Reading a minibinder's interface with a DUF559 domain

The surface this binder covers is mostly helical, with hydrophobic side chains flanked by charged residues and an arginine-rich loop. It belongs to a bacterial DUF559 domain-containing protein.

Target sequence: MIDPRILTFARELRREQTDAEELLWKLLRDRRFGGVKFRRQHPVDSYILDFYAHKHRIAIELDGGQHNSDPERRRDDKRSAHLRNQGIHVLRFWNHDVFQQTDAVLTTIWNTLEEAGAFEGAE

The starting binder, 82 residues long: QNEFEISLMFPLKDGRTVNFKQKIKKSDFKDEKSLAKLFAKAVEKAYKELSGKMSEEDFEEFIEILIRILILRYKEYRKKQQ

The predicted pose of the binder on its target:
């Protein structure tokens, strides 16, 4: 008798594409994270935000990290400034941090939401 | 760096949070058979530590998260060995 969890594990291991975006989405979806509603692939002007908490105007973006250089960081800063002019605060994480530093990523998101007032009504 | 650790703060639907830690040896990432043994051990540990602290729905979601973390860590480790 095969444990269904072992079958799921084998299936996921064989998948050619298992990515950090899916992992983070499973942690955030359905108000799982602090009761906060995140939307996935949310459009703003010409940008598409990986995740977006509309009520608190917080976006999360994941980066592949293969081209982590000063020019790419500068381009990300320009994107952040533009989104900030729209009233949106942007958090950026490397894809590998999502699965290698999961607690740190979640803690950063939590602290940012707390600073935005997401949890004041629950005290 | 012969060992690393997964540390996961997992949010429950009722607003609580549970923490889970799993030590991983480089030998656990040697091949897929070793990874499968690590996964089985981690599931047993999670069941013992967490099954009484969350719904079955939350536990199954936790296991799916654990699967993805282990596989992503494994694949990244194997990629660096090339």
């Amino acid at each position: 008798m095969i444990d269904p969890r072992i079958l799921t594990f084998a299936r996921e291991l064989r998948r050619e594409q298992t990515d950090a975006e899916e992992l983070l989405w499973k942690l955030l979806r359905d108000r799982r994270f602090g009761g906060v509603k995140f939307r996935r692939q949310h459009p703003v002007d010409s940008y598409i935000l990986d995740f977006y908490a509309h009520k608190h105007r917080i976006a999360i973006e994941l980066d592949g990290g293969q081209h982590n250089s000063d020019p790419e960081r500068r381009r990300d800063d320009k994107r952040s400034a533009h989104l900030r002019n729209q009233g949106i605060h942007v958090l950026r994480f490397w894809n590998h941090d999502v699965f290698q530093q999961t607690d740190a990523v979640l803690t950063t998101i939590w602290n940012t939401l707390e600073e935005a007032g997401a949890f004041e009504g629950a005290e | 760096q012969n060992e690393f650790e997964i540390s996961l703060m997992f949010p429950l639907k009722d607003g609580r949070t549970v923490n889970f830690k799993q030590k991983i040896k480089k030998s656990d990432f040697k091949d897929e058979k070793s990874l499968a043994k690590l996964f089985a051990k981690a599931v047993e540990k999670a069941y013992k530590e967490l099954s009484g602290k969350m719904s079955e729905e939350d536990f199954e979601e936790f296991i799916e998260i654990l699967i993805r973390i282990l596989i992503l860590r494994y694949k990244e480790y194997r990629k660096k060995q090339q």

The binder's third helix makes most of the contacts, lying across target F9, L13, L23 and F99. Its second helix meets target R5, I6 and F9, and its first strand runs past target R32 and D103. Every structure and binding verdict here comes from computation, and none is a measurement. Each mutant carries replacements in the binder and is compared with the baseline, the best design so far.

Q: Does E32D leave predicted binding unchanged?

A: Yes, essentially, and the baseline stays. In the second helix, binder E32 rests against target L13, whereas the shorter aspartate forms a salt bridge with target R14. Nearby, binder L35 and F39 lose touch with target F9 while the helix picks up target I2 and A10. The gains and losses may cancel.

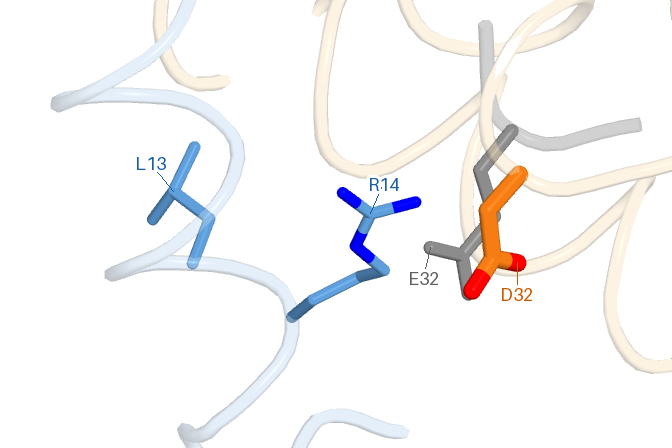
E32D beside target L13 and R14, with the old side chain gray, the new one orange and target residues blue. Each close-up shows one of several predicted models, with close polar atoms joined by dashes; the discussion ignores those that don't recur across predictions.

Q: Should we expect the D58E, R73H mutant to bind worse than the baseline?

A: Yes, it is predicted to, and we set it aside. In the third helix, binder D58 pairs with target R32, while binder R73 lies against target F99 and Q100 and hydrogen-bonds to the Q100 backbone. Histidine may lack that reach, but the mutant cannot be placed reliably, and either replacement could be responsible.

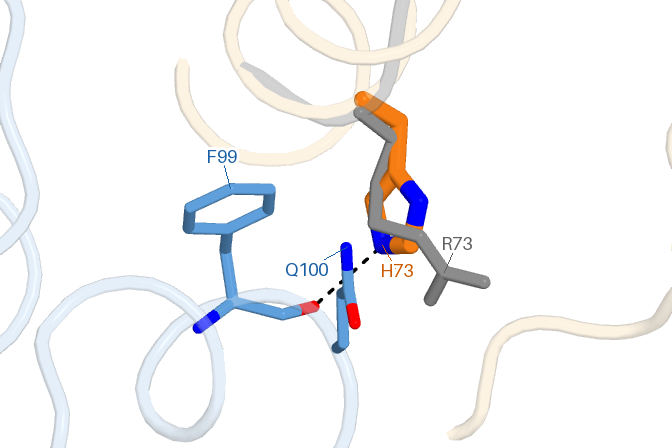
R73H with target F99 and Q100.

Q: Is the L72M, R73S mutant predicted to bind more tightly?

A: No, more weakly. Binder L72 normally nestles among target T18, D19 and F99, next to binder R73. Methionine is more flexible than leucine and serine much shorter than arginine, so this patch may loosen. The modelled arrangement is too uncertain to show new contacts.

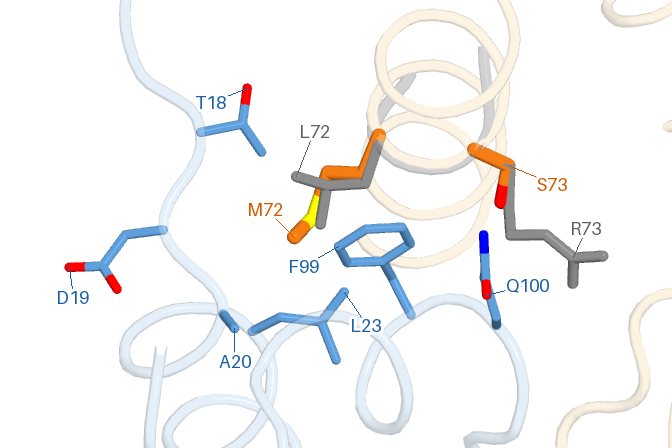
L72M and R73S with target T18, D19, A20, L23, F99 and Q100.

Q: What do S7Y and E32Y together do to binding?

A: They weaken it in the prediction. Binder S7, on the first strand, hydrogen-bonds to target D103, and binder E32 touches target L13. Bulky rings could crowd either site, though no trustworthy pose emerges to tell us.

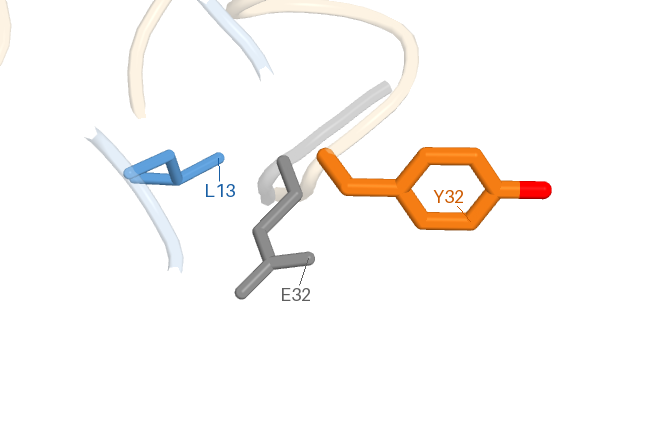
E32Y near target L13, with the mutant laid onto the baseline's pose.

Q: Any binding benefit from L8W with F39I?

A: None; the pair is a predicted liability. Binder L8 touches target T102, and binder F39 covers target R5, I6 and F9. Tryptophan may be too large for the first site, or isoleucine too small for the second. The mutant's position is unresolved, so both remain guesses.

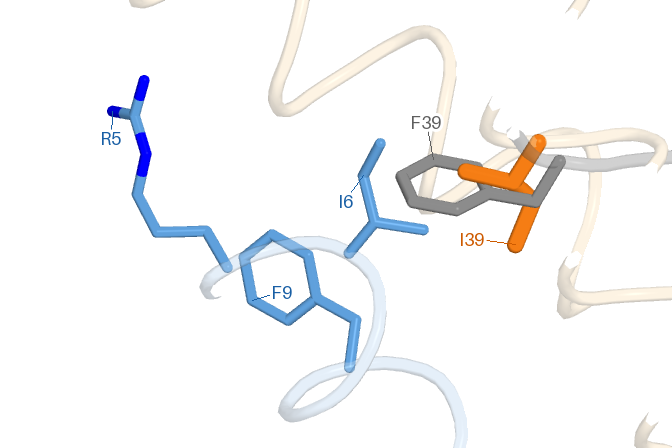
F39I with target R5, I6 and F9.

Q: Do Y47E and I65V leave binding unchanged?

A: No, predicted binding goes up, and this mutant becomes the baseline. Binder Y47, in the second helix, has no lasting contact, but glutamate there forms a salt bridge with target R5. In the third helix, binder V65 keeps isoleucine's contacts with target L23 and L27 and gives up K26. The new charge pair is an appealing explanation, although the replacements are not tested apart.

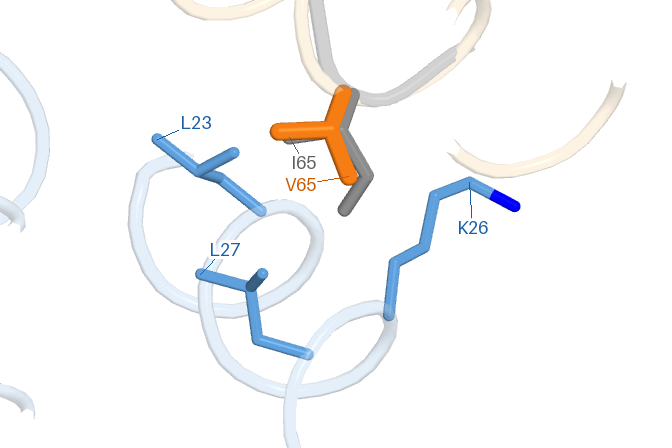
I65V with target L23, K26 and L27.

Q: In choosing what to keep, should we expect the L8I, I63T mutant to bind worse?

A: Yes, its predicted binding falls below the baseline's. Binder position 8 trades its contact with target T102 for a faint brush with D103. Binder T63 still meets target R5, but with less hydrocarbon than isoleucine offers. Poorer packing at either site may outweigh the contacts gained elsewhere with target R5, F9 and D103.

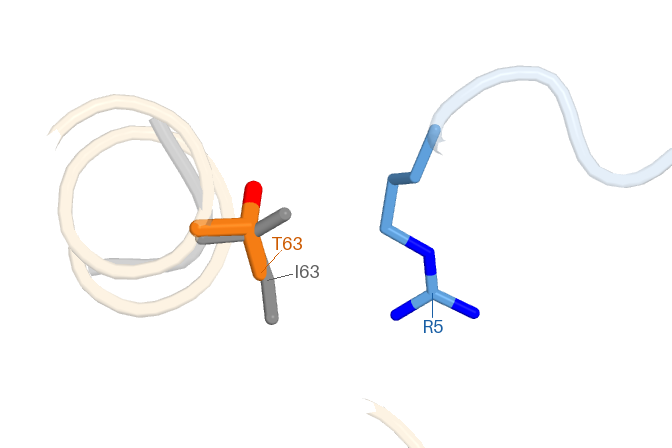
I63T with target R5.

Q: Does the L12E, K13R mutant hold the target more tightly?

A: No, it is predicted to bind far more weakly. Binder position 12 only grazes target R32, before and after. In the adjoining loop, binder K13 grazes target D30 and R32; arginine makes a salt bridge with D30 but presses its positive charge close to R29 and R32. Repulsion may contribute, as may a charge replacing a strand leucine. With other contacts gained too, the size of the drop is hard to explain.

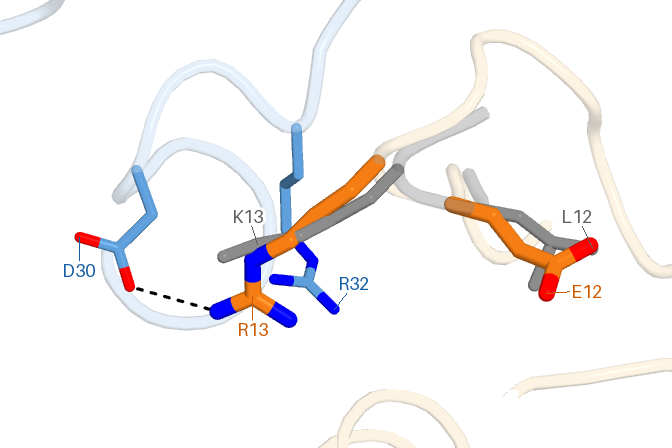
K13R and L12E with target D30 and R32.

Q: What does E61I do to binding?

A: It weakens predicted binding. Binder E61, in the third helix, forms salt bridges with target K26 and R29 and lies against R32. Isoleucine retains only the R32 contact. This lone replacement suggests that a negative charge suits the basic patch better than a hydrocarbon does.

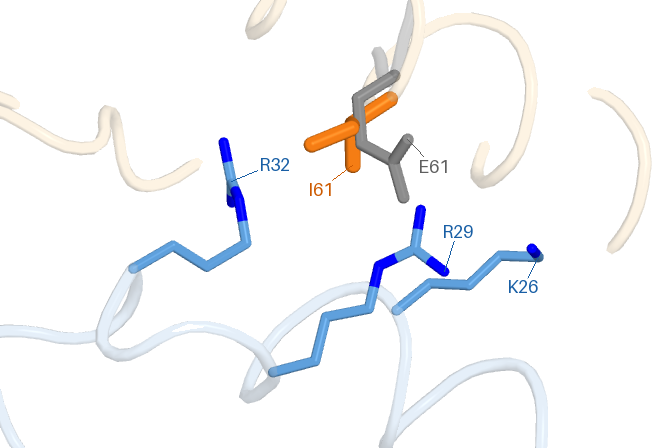
E61I with target K26, R29 and R32.

Q: Is anything gained from F59V with R73A?

A: No, the predicted cost is large, and the mutant has no dependable placement. Binder F59 only skims target R5, though it might support the binder's own fold. Binder R73 hydrogen-bonds to the backbone of target F99 and Q100, which alanine's side chain cannot do. Either loss could matter.

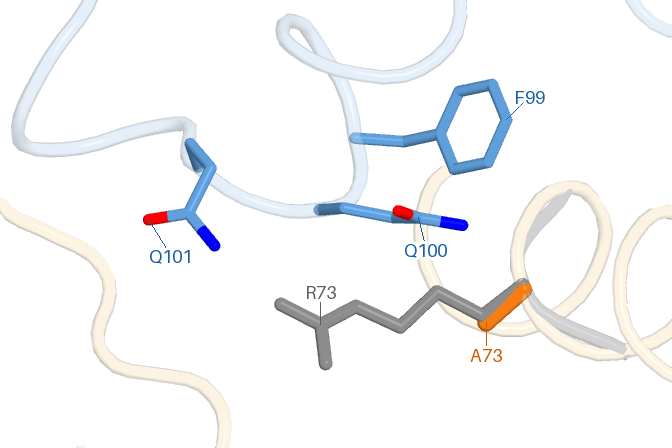
R73A near target F99, Q100 and Q101, with the mutant laid onto the baseline's pose.

Q: Does binding stay the same with E47D and E64R?

A: No, the prediction drops sharply. Aspartate shortens the binder side chain that reaches target R5, and arginine puts a positive charge where binder E64 meets target K26. Both could upset the charge matching, but the model settles on no convincing complex to confirm it.

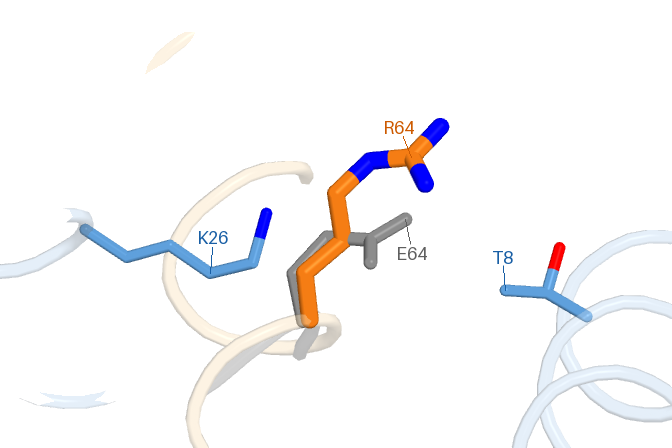
E64R with target T8 and K26.

Q: Should the R68Q mutant bind worse than the baseline?

A: No, it is predicted to bind about as well, so the baseline stays. Binder R68, midway along the third helix, forms a salt bridge with target E12 but sits near the like charge of K26. Glutamine hydrogen-bonds to E12 and still touches target L23 and K26. Losing an attraction and a repulsion together may come out even.

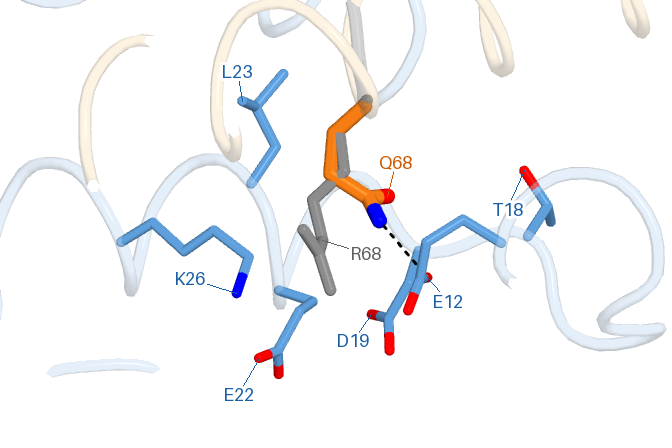
R68Q with target E12, T18, D19, E22, L23 and K26.

Q: Is the L72I mutant a tighter binder?

A: No, its predicted binding is much weaker, and its position becomes uncertain. Binder L72 fits among target T18, L23 and F99. Isoleucine has the same atoms but branches next to the backbone, which changes its shape and suits a helix less well. Hydrophobicity alone seems insufficient here.

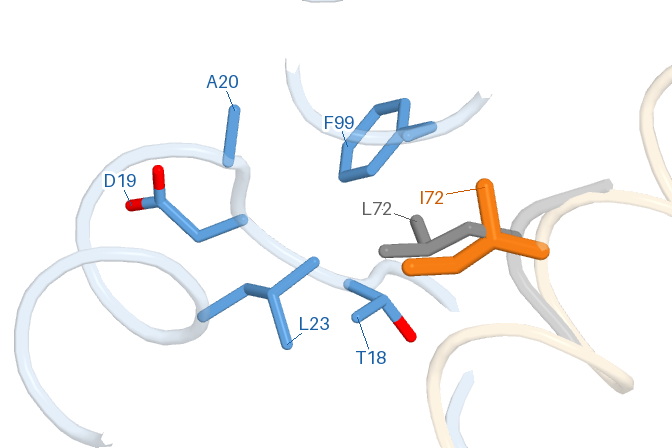
L72I with target T18, D19, A20, L23 and F99.

Q: How do I71Q and R73G affect binding?

A: They weaken it greatly in the model, leaving no reliable pose. Binder I71 lies against target F9, E12 and L13, a largely greasy site for a polar glutamine. Glycine removes binder R73's hold on target F99 and Q100 and may destabilize the helix. Every mutant lacking R73 fares worse, but each carries another replacement too.

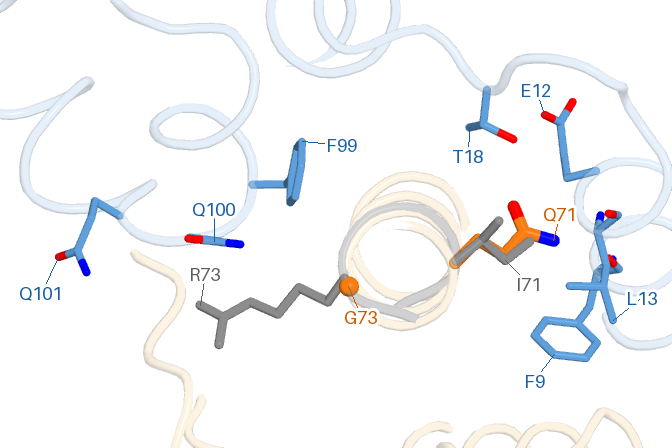
I71Q and R73G near target F9, E12, L13, T18, F99, Q100 and Q101, with the mutant laid onto the baseline's pose.

Q: Any benefit from T17F?

A: Yes, a predicted benefit, and we carry it forward as the baseline. Binder T17, on the second strand, makes no persistent contact. Phenylalanine reaches target F33 and W110, and binder P11 now also touches target L27. Covering that aromatic surface probably explains the gain from this single replacement.

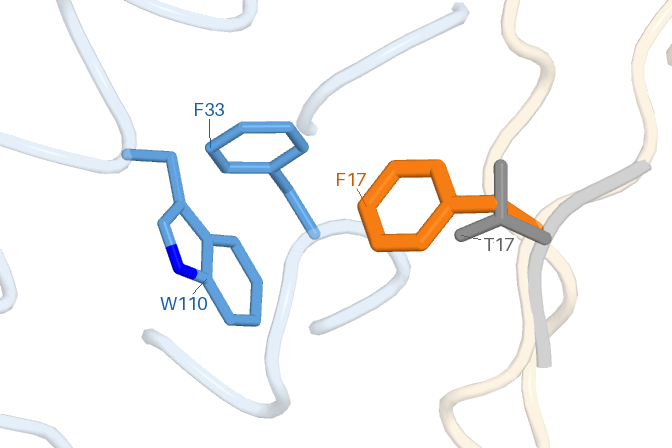
T17F with target F33 and W110.

Q: Do E32H and E47N leave binding as it is?

A: No, predicted binding falls steeply. Binder H32 still touches target L13, but neutral N47 loses the salt bridge to target R5. Binder K75 also loses its hydrogen bond to the backbone of target L13. This fits a useful role for E47 without isolating it.

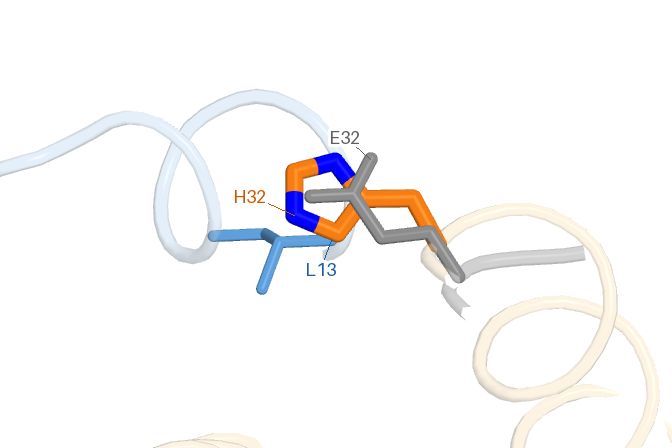
E32H with target L13.

Q: Should we expect worse binding from the K13L, E76D mutant?

A: No, it should bind better according to the model, and it becomes the baseline. Leucine at binder position 13 keeps the contact with target R32 without bringing a positive charge to it. Binder D76, in the third helix, keeps glutamate's contact with target F99 and adds a hydrogen bond to Q100. Either or both may help.

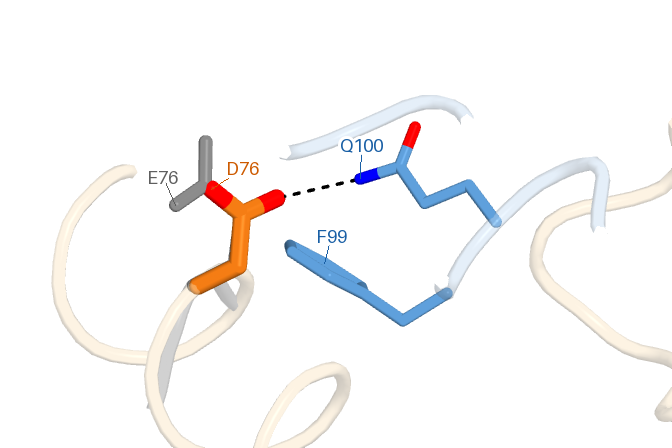
E76D with target F99 and Q100.

Q: Does the R68M mutant bind more tightly?

A: No, predicted binding is essentially unchanged, and the baseline stays. Methionine gives up the salt bridge to target E12, escapes the repulsion from K26, and lies against target T18, E22, L23 and K26. Binder E64 also gains a salt bridge with target K26. As with glutamine, the trade appears even.

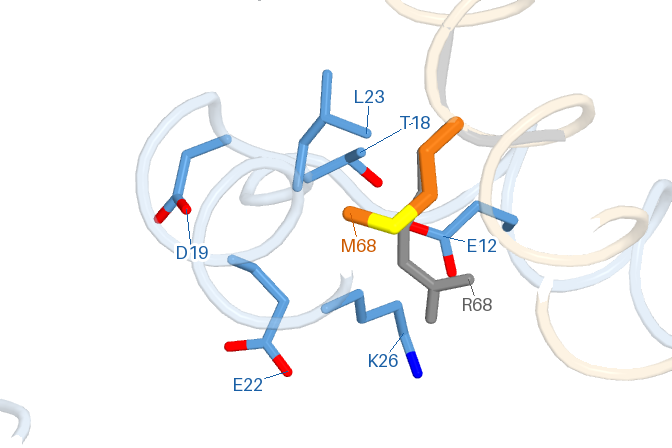
R68M with target E12, T18, D19, E22, L23 and K26.

The best design overall carries K13L, T17F, Y47E, I65V and E76D. It is predicted to bind far better than the starting binder, with a confidently modelled interface.

Final sequence: QNEFEISLMFPLLDGRFVNFKQKIKKSDFKDEKSLAKLFAKAVEKAEKELSGKMSEEDFEEFIEVLIRILILRYKDYRKKQQ

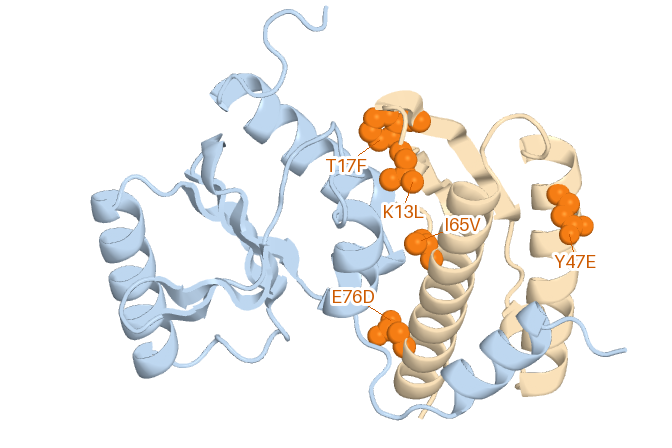
The final complex, with the target pale blue, the binder pale orange and side chains that differ from the start as orange spheres.

So what does this target want? The predictions favor a well-fitted hydrophobic center: binder F39 and I71 on target F9, binder V65 on target L23 and L27, and binder L72 among target T18, L23 and F99. They also favor an aromatic ring at binder position 17, facing target F33 and W110. Around that center they favor acids opposite basic residues, with binder E61 at target K26 and, less directly shown, binder E47 at target R5.

Evidence from paired replacements supports keeping binder R73 and D76 beside target Q100 and an uncharged side chain at binder position 13. Binder position 68 tolerates arginine, glutamine or methionine, and position 32 takes either acid. The predictions argue against isoleucine at binder position 72 or 61 and, more tentatively, against shortening binder R73 or adding positive charge near target K26, R29 and R32.